# A nanobody on an S24 family peptidase

The starting design is a 118-residue nanobody that rests all three of its binding loops, CDR1, CDR2 and CDR3, on the strands and loops of an S24 family peptidase from Paraburkholderia. The target sequence may represent just one domain of that protein. Every structure and binding effect described here is computed, not measured.

Target: MTERYLSFPMPNNDMRPRIKAGEAVIYDTQGGAEPGDDVVIELVDGGFIVRELIARTDDGFRLKSYAPSAVGALPTARVAAVYPVVARARPAFMKEIEANQGVQS

Starting nanobody: QVQLVESGGGLVRPGGSLRLSCAASGSTFGILTMGWYRQAPGKQRELVARITIHGTINYADSVKGRFTISRDNAKNAVYLQMNSLKPEDTAVYYCNARRFGYGEKEYWGQGTQVTVSS

A model of the two together, with the target as the first chain:
Amino acid sequence: MTERYLSFPMPNNDMRPRIKAGEAVIYDTQGGAEPGDDVVIELVDGGFIVRELIARTDDGFRLKSYAPSAVGALPTARVAAVYPVVARARPAFMKEIEANQGVQS
Amino acid sequence: QVQLVESGGGLVRPGGSLRLSCAASGSTFGILTMGWYRQAPGKQRELVARITIHGTINYADSVKGRFTISRDNAKNAVYLQMNSLKPEDTAVYYCNARRFGYGEKEYWGQGTQVTVSS
Repeated sequence: MTERYLSFPMPNNDMRPRIKAGEAVIYDTQGGAEPGDDVVIELVDGGFIVRELIARTDDGFRLKSYAPSAVGALPTARVAAVYPVVARARPAFMKEIEANQGVQS
Repeated sequence: QVQLVESGGGLVRPGGSLRLSCAASGSTFGILTMGWYRQAPGKQRELVARITIHGTINYADSVKGRFTISRDNAKNAVYLQMNSLKPEDTAVYYCNARRFGYGEKEYWGQGTQVTVSS
């Protein structure tokens, strides 16, 4: 992996109003996530979810959604990686940035 | 709309090799996971291999050690190197892409036939 920051569109409203469905979620592939961060969680089955990291525990992660407001646990065995979210952006802004940098998407 | 175009299928003898290719085109923002599924006549479609944009890979137990998935993120392309092919690998192989974002979540190619016959 050579790119530090990657993005994808937020898949749902689970983190509303913090991150709305369709907004770009920009995350740091090299950074460490800390309690209080919104995080992108890569699952071992190839899935991705976005939550707030509440705590790392001995056997997993405590994670929070906002719509609905809920705290749940995700076992370490289910998680391939946890990446901190560093920004959210309008999709139009991401297209503008890609065009100005000559990036094809 | 995302279009997936597969290539590389064919007829091969047991023990032979084939390499499948699949490229995604169109609106590919949010395609984080790509892979291959297969379906033999009268059977359910099953996962063969999948790979995320970060390189996390899953294989079906029946193909581990024989098949290798790889991905070119810049091209939104995924490849399946199939070695030591067996008659039970005979199936239509489908490229799959999963979009993590608003709207449609999964896309499928048209399929490419792989036949392993002595």

Numbering runs sequentially along each chain and follows no antibody scheme.

The binder's Phe29, Leu32 and Phe100 gather around the target's Phe8, and the latter two also touch its Phe48. In CDR2, Thr52 and Thr56 hydrogen-bond to the target's Glu42, and His54 to its Tyr27. The binder's Thr33, Arg50 and Asn58 bond to the backbone of the target's Gly46, Asp45 and Val44, respectively.

Each design mutates the parent sequence, meaning the best one so far. Mutated residues always belong to the binder, and the residues they touch belong to the target.

## The target's Phe8 strand and its neighbors

The first design changes Asn58 to Val and Phe100 to Trp. Asn58 bonds to the Val44 backbone, while Phe100 packs on Phe8, Gly47 and Phe48. Predicted binding after these mutations is weaker, so the parent stays. No reliable pose emerges. Valine's side chain cannot hydrogen-bond and tryptophan needs more room, so either could be responsible.

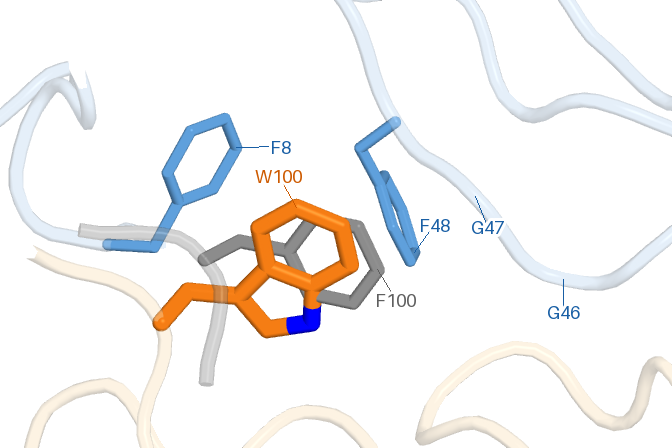
Phe100 to Trp beside the target's Phe8, Gly47 and Phe48, with the old side chain gray, the new one orange and target residues blue. Dashes in these pictures mark polar contacts in a single prediction; only those that persist from model to model count as bonds in the text.

Next come Phe29 to Arg and Thr33 to Tyr. Phe29 lies on Ser7, Phe8 and Pro9, and Thr33 bonds to the Gly46 backbone. Carrying both mutations, the binder is predicted to bind far worse than the parent sequence. Its placement is uncertain. A charge on a largely nonpolar patch may be costly, as may a large ring in threonine's small space.

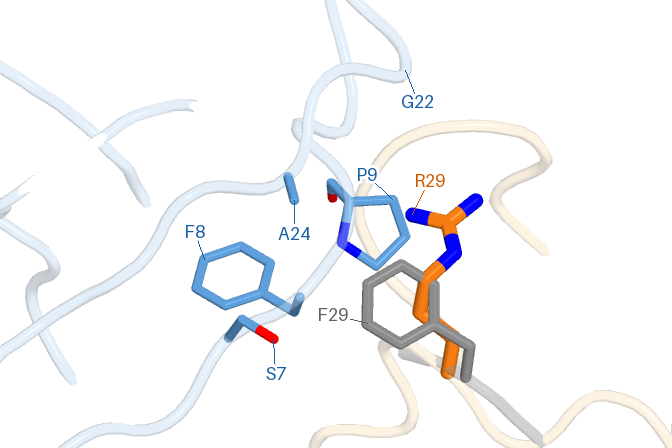
Phe29 to Arg, overlaid on the parent's pose, near the target's Ser7, Phe8 and Pro9.

Another design changes Phe29 to Ser and Gly30 to Tyr. Phe29 covers Ser7 through Pro9, whereas Gly30 only grazes Phe8 and Pro9. For this variant, predicted binding improves, and it becomes the parent sequence. Ser29 makes no lasting contact, but Tyr30 takes over the same patch and hydrogen-bonds to Glu98 in a target helix. Elsewhere, Phe100 loses touch with Gly47. Tyrosine plausibly suits this spot because its ring covers the strand while its hydroxyl reaches a carboxylate, though the two mutations cannot be credited separately.

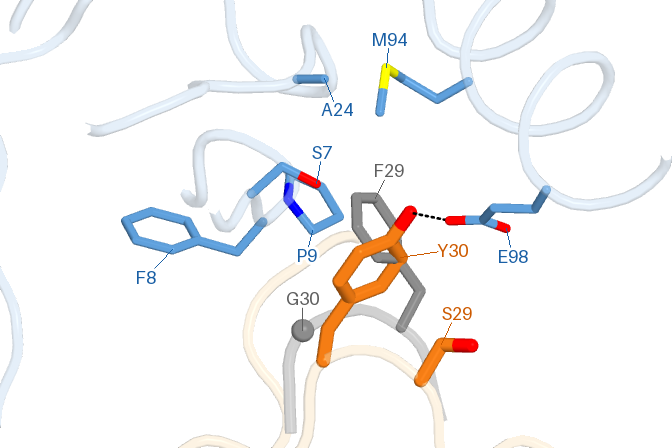
Gly30 to Tyr and Phe29 to Ser, with the target's Ser7, Phe8, Pro9 and Glu98.

## CDR1 packing and the CDR2 polar contacts

On this new parent, Tyr30 changes to Arg and Thr56 to Ser. Tyr30 holds the Phe8 strand and Glu98, while Thr56 bonds to Glu42 and here also packs on Ala80. The mutated interface is expected to bind far worse, and no dependable pose is found. Arginine could in principle pair with Glu98, but it lacks the ring. Serine keeps the hydroxyl but gives up a methyl group that may help position it.

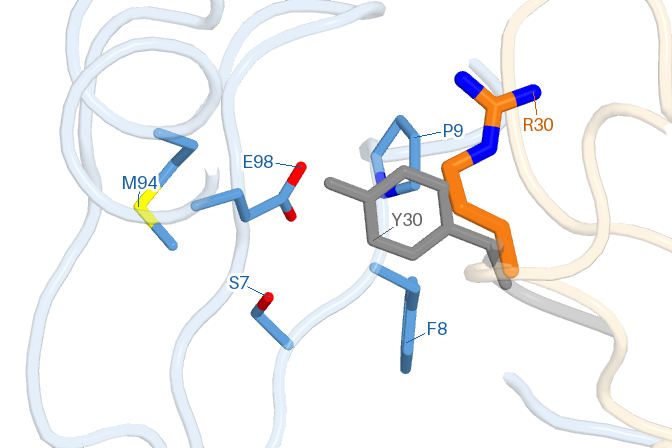
Tyr30 to Arg, overlaid on the parent's pose, near the target's Phe8, Pro9 and Glu98.

Now consider Leu32 to Pro with Asn58 to Leu. Leu32 sits against Phe8 and Phe48, and Asn58 only brushes Val44 in this parent. Edited this way, the binder is predicted to hold the target much less strongly. Its position cannot be settled. Proline is a reasonable suspect, since it shortens a packing side chain and restricts the CDR1 backbone.

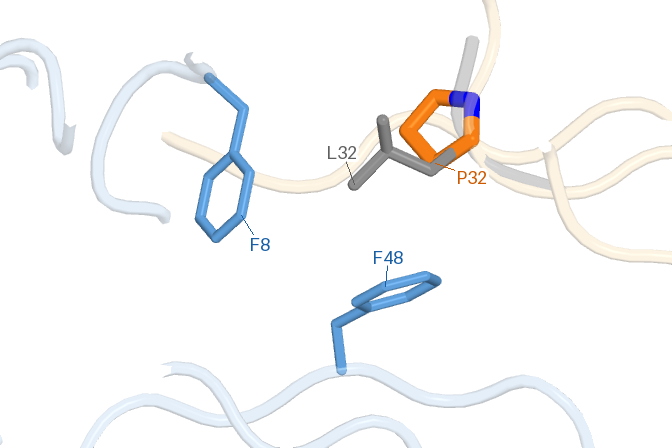
Leu32 to Pro, overlaid on the parent's pose, beside the target's Phe8 and Phe48.

The next design pairs Leu32 to Met with Thr52 to Asn. Leu32 contacts Phe8 and Phe48, and Thr52 bonds to Glu42 while packing on it, Gly46 and Phe48. The computed outlook for binding is strongly negative, with no trustworthy pose. Methionine preserves leucine's nonpolar character, so suspicion leans toward asparagine, whose amide has a different reach and shape from threonine's hydroxyl.

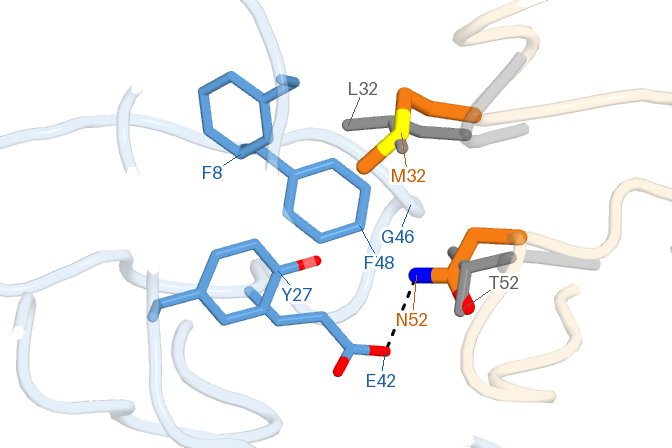
Thr52 to Asn and Leu32 to Met, with the target's Phe8, Glu42, Gly46 and Phe48.

Tyr30 to Asn comes with Thr56 to Trp. The tyrosine spans the Phe8 strand and Glu98, and the threonine touches Glu42 and Ala80. Modelled binding after these mutations is far weaker, and the arrangement of the complex is unclear. Asparagine is probably too short to do both of tyrosine's jobs, while tryptophan puts bulk where a small hydroxyl meets Glu42.

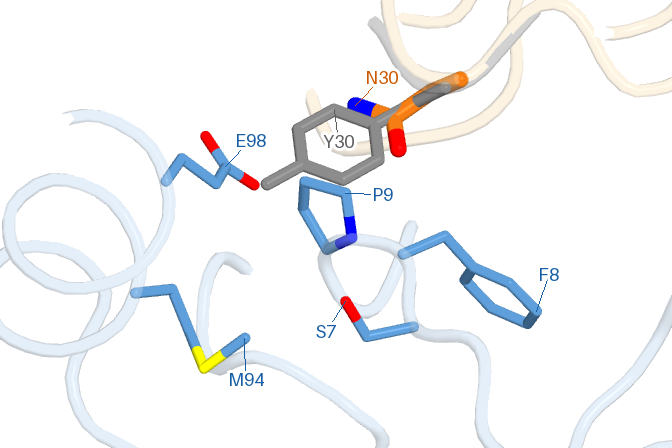
Tyr30 to Asn near the target's Ser7, Phe8, Pro9 and Glu98.

## CDR3 and the surface from the target's Phe8 to Phe48

In CDR3, Phe100 changes to Leu and Gly101 to Asn. In this parent, Phe100 packs on Phe8, Pro11 and Phe48, and Gly101 barely reaches Pro9. With these mutations, the binder is expected to bind worse than the parent sequence. Leu100 keeps Phe8 and Pro11 but not Phe48, and Asn101 packs on Pro9. The binder's His54 gains a hydrogen bond to Glu42, and its Gly103 a backbone-to-backbone bond with Pro11. These contacts do not readily explain the decline, although losing glycine's flexibility could strain the loop.

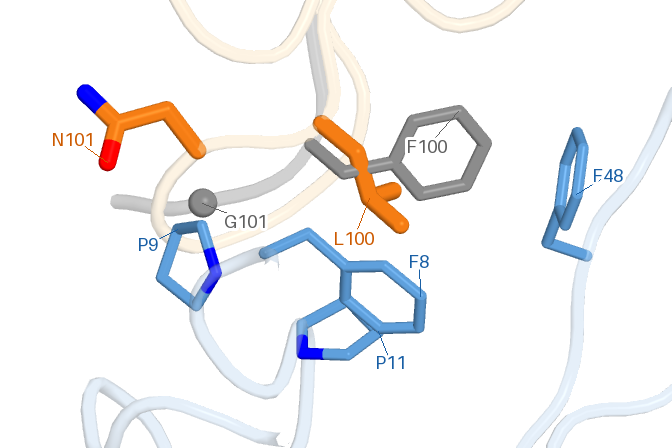
Phe100 to Leu and Gly101 to Asn, with the target's Phe8, Pro9, Pro11 and Phe48.

Tyr30 to Asn returns, this time with Thr52 to Ile. Tyr30 covers Ser7 through Pro9 and bonds to Glu98, while Thr52 bonds to Glu42 beside Gly46 and Phe48. For this variant, predicted binding deteriorates sharply, and no convincing pose appears. Isoleucine is branched like threonine but offers Glu42 no hydroxyl. That loss and the missing tyrosine ring may both contribute.

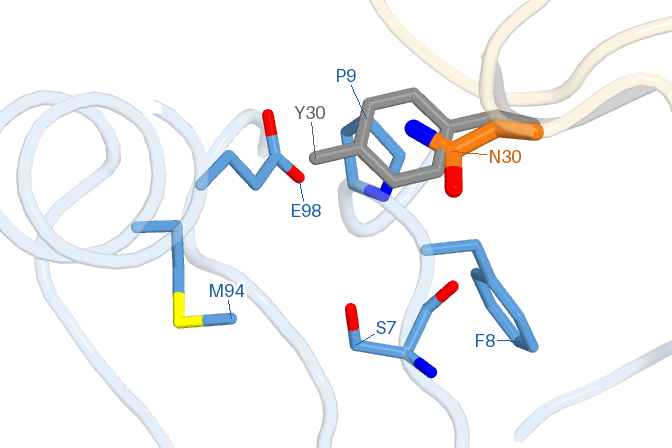
Tyr30 to Asn, overlaid on the parent's pose, near the target's Phe8, Pro9 and Glu98.

A further design changes Leu32 to Asn and Thr33 to Ser. Leu32 packs on Phe8 and Phe48, and Thr33 bonds to the Gly46 backbone. The resulting interface is predicted to bind much worse, and its geometry is unresolved. Serine could retain the hydrogen bond, so the likelier problem is a polar amide against the target's aromatic rings.

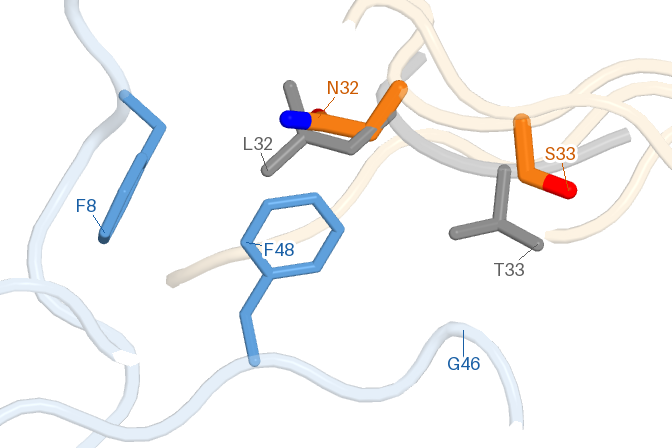
Leu32 to Asn and Thr33 to Ser, with the target's Phe8, Gly46 and Phe48.

Next, Tyr30 to Ser accompanies Phe100 to Trp. Tyr30 links the Phe8 strand to Glu98, and Phe100 touches Phe8, Pro11 and Phe48. With these changes, the binder is expected to bind less strongly. Ser30 bonds to the Ser7 backbone and touches Phe8, but loses Pro9 and Glu98. Trp100 keeps phenylalanine's partners and adds Gly47 and Ile49. The binder's Ile53 also packs on Leu6, and its Tyr102 forms a backbone bond with Pro9. The added contacts may fail to repay the loss of tyrosine, or tryptophan may carry its own cost.

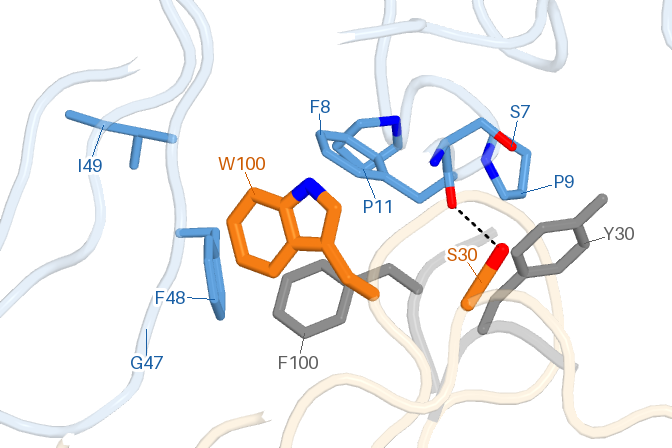
Phe100 to Trp and Tyr30 to Ser, with the target's Ser7, Phe8, Pro11, Phe48 and Ile49.

Leu32 to Met is now combined with Phe100 to Ile. Both original residues pack on Phe8 and Phe48, and Phe100 also reaches Pro11. The computed outlook for binding is positive, and this design becomes the parent sequence. Met32 keeps leucine's partners, while Ile100 keeps Phe8 and Pro11 and leaves Phe48. The binder's Arg50 gains a bond to the Val44 backbone, and its His54 trades packing on Glu42 for a hydrogen bond to it.

A flexible methionine and a compact isoleucine may fit together better around Phe8, though neither is tested alone. The result also suggests that Asn52 was the main liability in the earlier Met32 design, and that losing Phe48 does not by itself explain the Leu100 design.

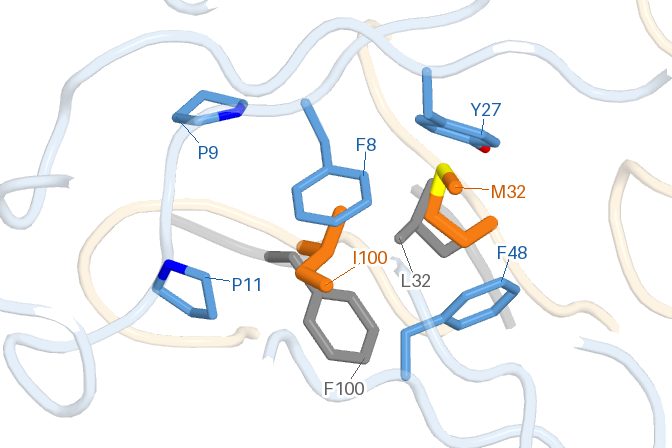
Phe100 to Ile and Leu32 to Met, with the target's Phe8, Pro11 and Phe48.

## The target's Glu42 and the rim of the site

With Met32 and Ile100 in place, Ser29 changes to Leu and Thr52 to Val. Ser29 has no stable partner, while Thr52 bonds to Glu42 and packs on it and Phe48. Predicted binding after these mutations is far weaker, and the binder finds no well-defined position. Valine nearly matches threonine's shape but lacks its hydroxyl, which points to the Glu42 bond, although Leu29 may also interfere.

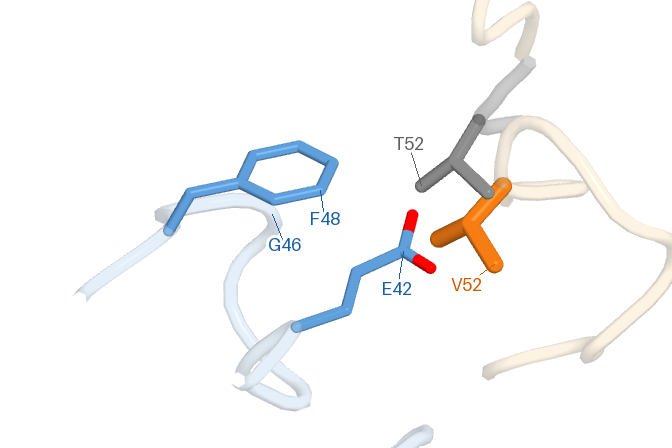
Thr52 to Val beside the target's Glu42, Gly46 and Phe48.

Tyr30 to Ser is then paired with Gly101 to Phe. Tyr30 contacts Ser7 through Pro9 and Glu98, and Gly101 skims Pro9, Met10 and Pro11. Carrying this pair, the binder is predicted to bind far worse than the parent sequence. No pose is credible. The design removes a ring that packs and adds one where there may be little room.

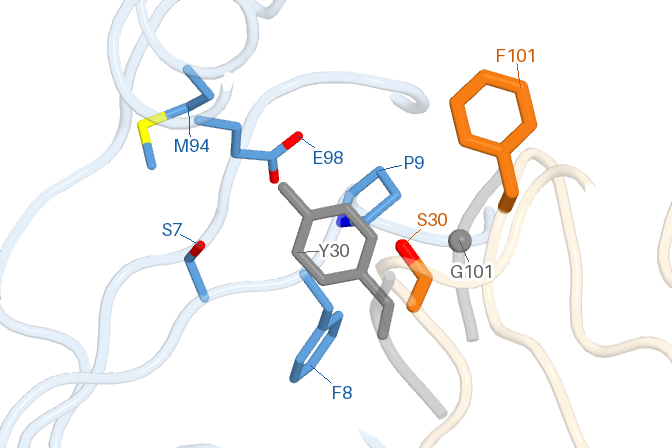
Tyr30 to Ser and Gly101 to Phe, with the target's Ser7, Phe8, Pro9 and Glu98.

Within CDR2, Thr52 changes to Phe and Ile53 to Pro. Thr52 sits on Glu42 and Phe48, bonding to the former, and Ile53 packs on Leu6. For this variant, modelled binding falls steeply, and the docking is uncertain. Phenylalanine probably crowds Glu42 without bonding to it, and proline may reshape the loop.

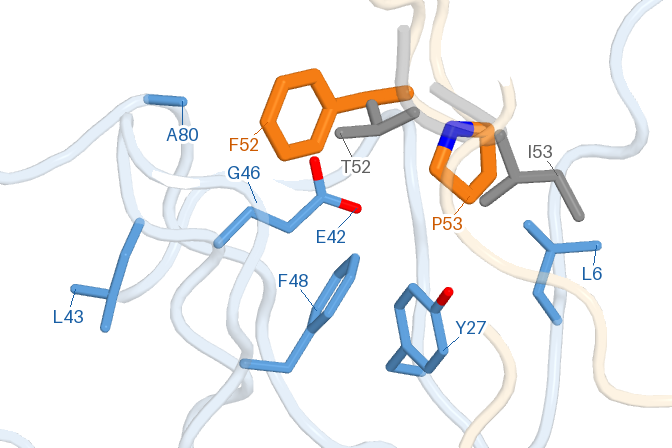
Thr52 to Phe and Ile53 to Pro, with the target's Leu6, Tyr27, Glu42 and Phe48.

Another design changes Met32 to Val and Tyr102 to Leu. Met32 packs on Phe8 and Phe48, and Tyr102 on Ala21. This interface is predicted to bind far worse, so the parent stays. Val32 keeps Phe48 but loses Phe8, while Leu102 touches Ala21 and Gly22. Valine seems too short to bridge the aromatic rings, though the loss of Tyr102 may matter too.

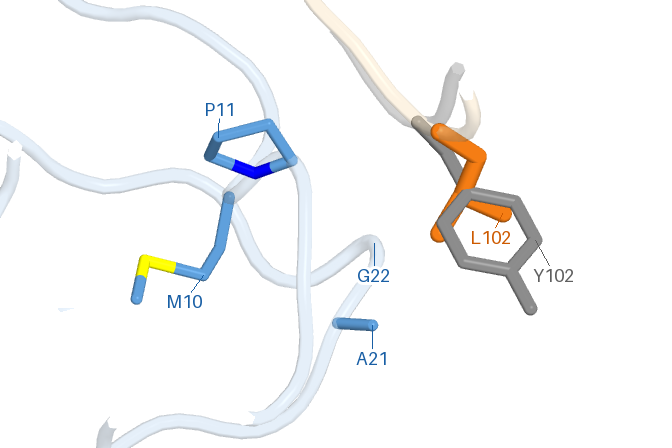
Tyr102 to Leu near the target's Pro11, Ala21 and Gly22.

## What the target asks of a binder

The best design carries Phe29 to Ser, Gly30 to Tyr, Leu32 to Met and Phe100 to Ile. It is predicted to bind far better than the starting nanobody, with moderate confidence in the modelled interface.

Final nanobody: QVQLVESGGGLVRPGGSLRLSCAASGSTSYIMTMGWYRQAPGKQRELVARITIHGTINYADSVKGRFTISRDNAKNAVYLQMNSLKPEDTAVYYCNARRIGYGEKEYWGQGTQVTVSS

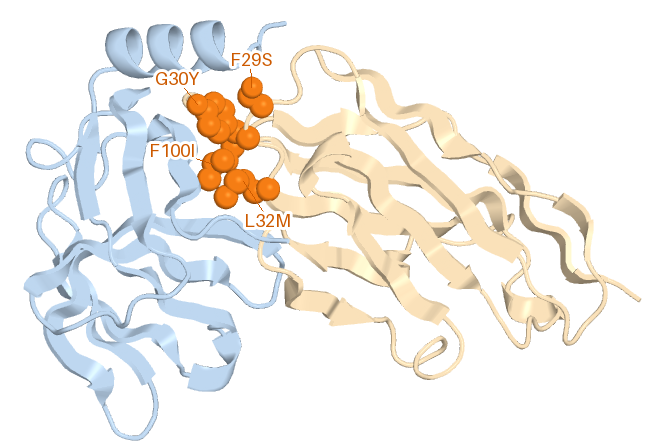
The whole final complex, with the target pale blue, the binder pale orange and side chains that differ from the start as orange spheres.

The predictions favor nonpolar cover around the target's Phe8. At binder position 30, that means a tyrosine that lies along the strand and reaches Glu98, accompanied by serine at 29. Position 32 appears to need a nonpolar side chain long enough to touch both Phe8 and Phe48. Methionine there, paired with isoleucine at 100, fares best.

They also favor keeping the polar network. The binder's Thr52, His54 and Thr56 bond to the target's Glu42, with His54 also reaching Tyr27. Its Thr33, Arg50 and Arg98 engage the target backbone from Val44 to Gly46. At the rim, the binder's Ile53 and Tyr102 rest on the target's Leu6 and Ala21.

Because every design changes two residues, the cautions for single positions are inferences. The predictions argue against replacing the binder's Tyr30, Thr52, Thr56 or Gly101, against short or polar side chains at 32, and against tryptophan at 100 or proline at 32 or 53. They favor side chains that fit this aromatic patch and preserve the bonds to Glu42 over those that simply add contacts.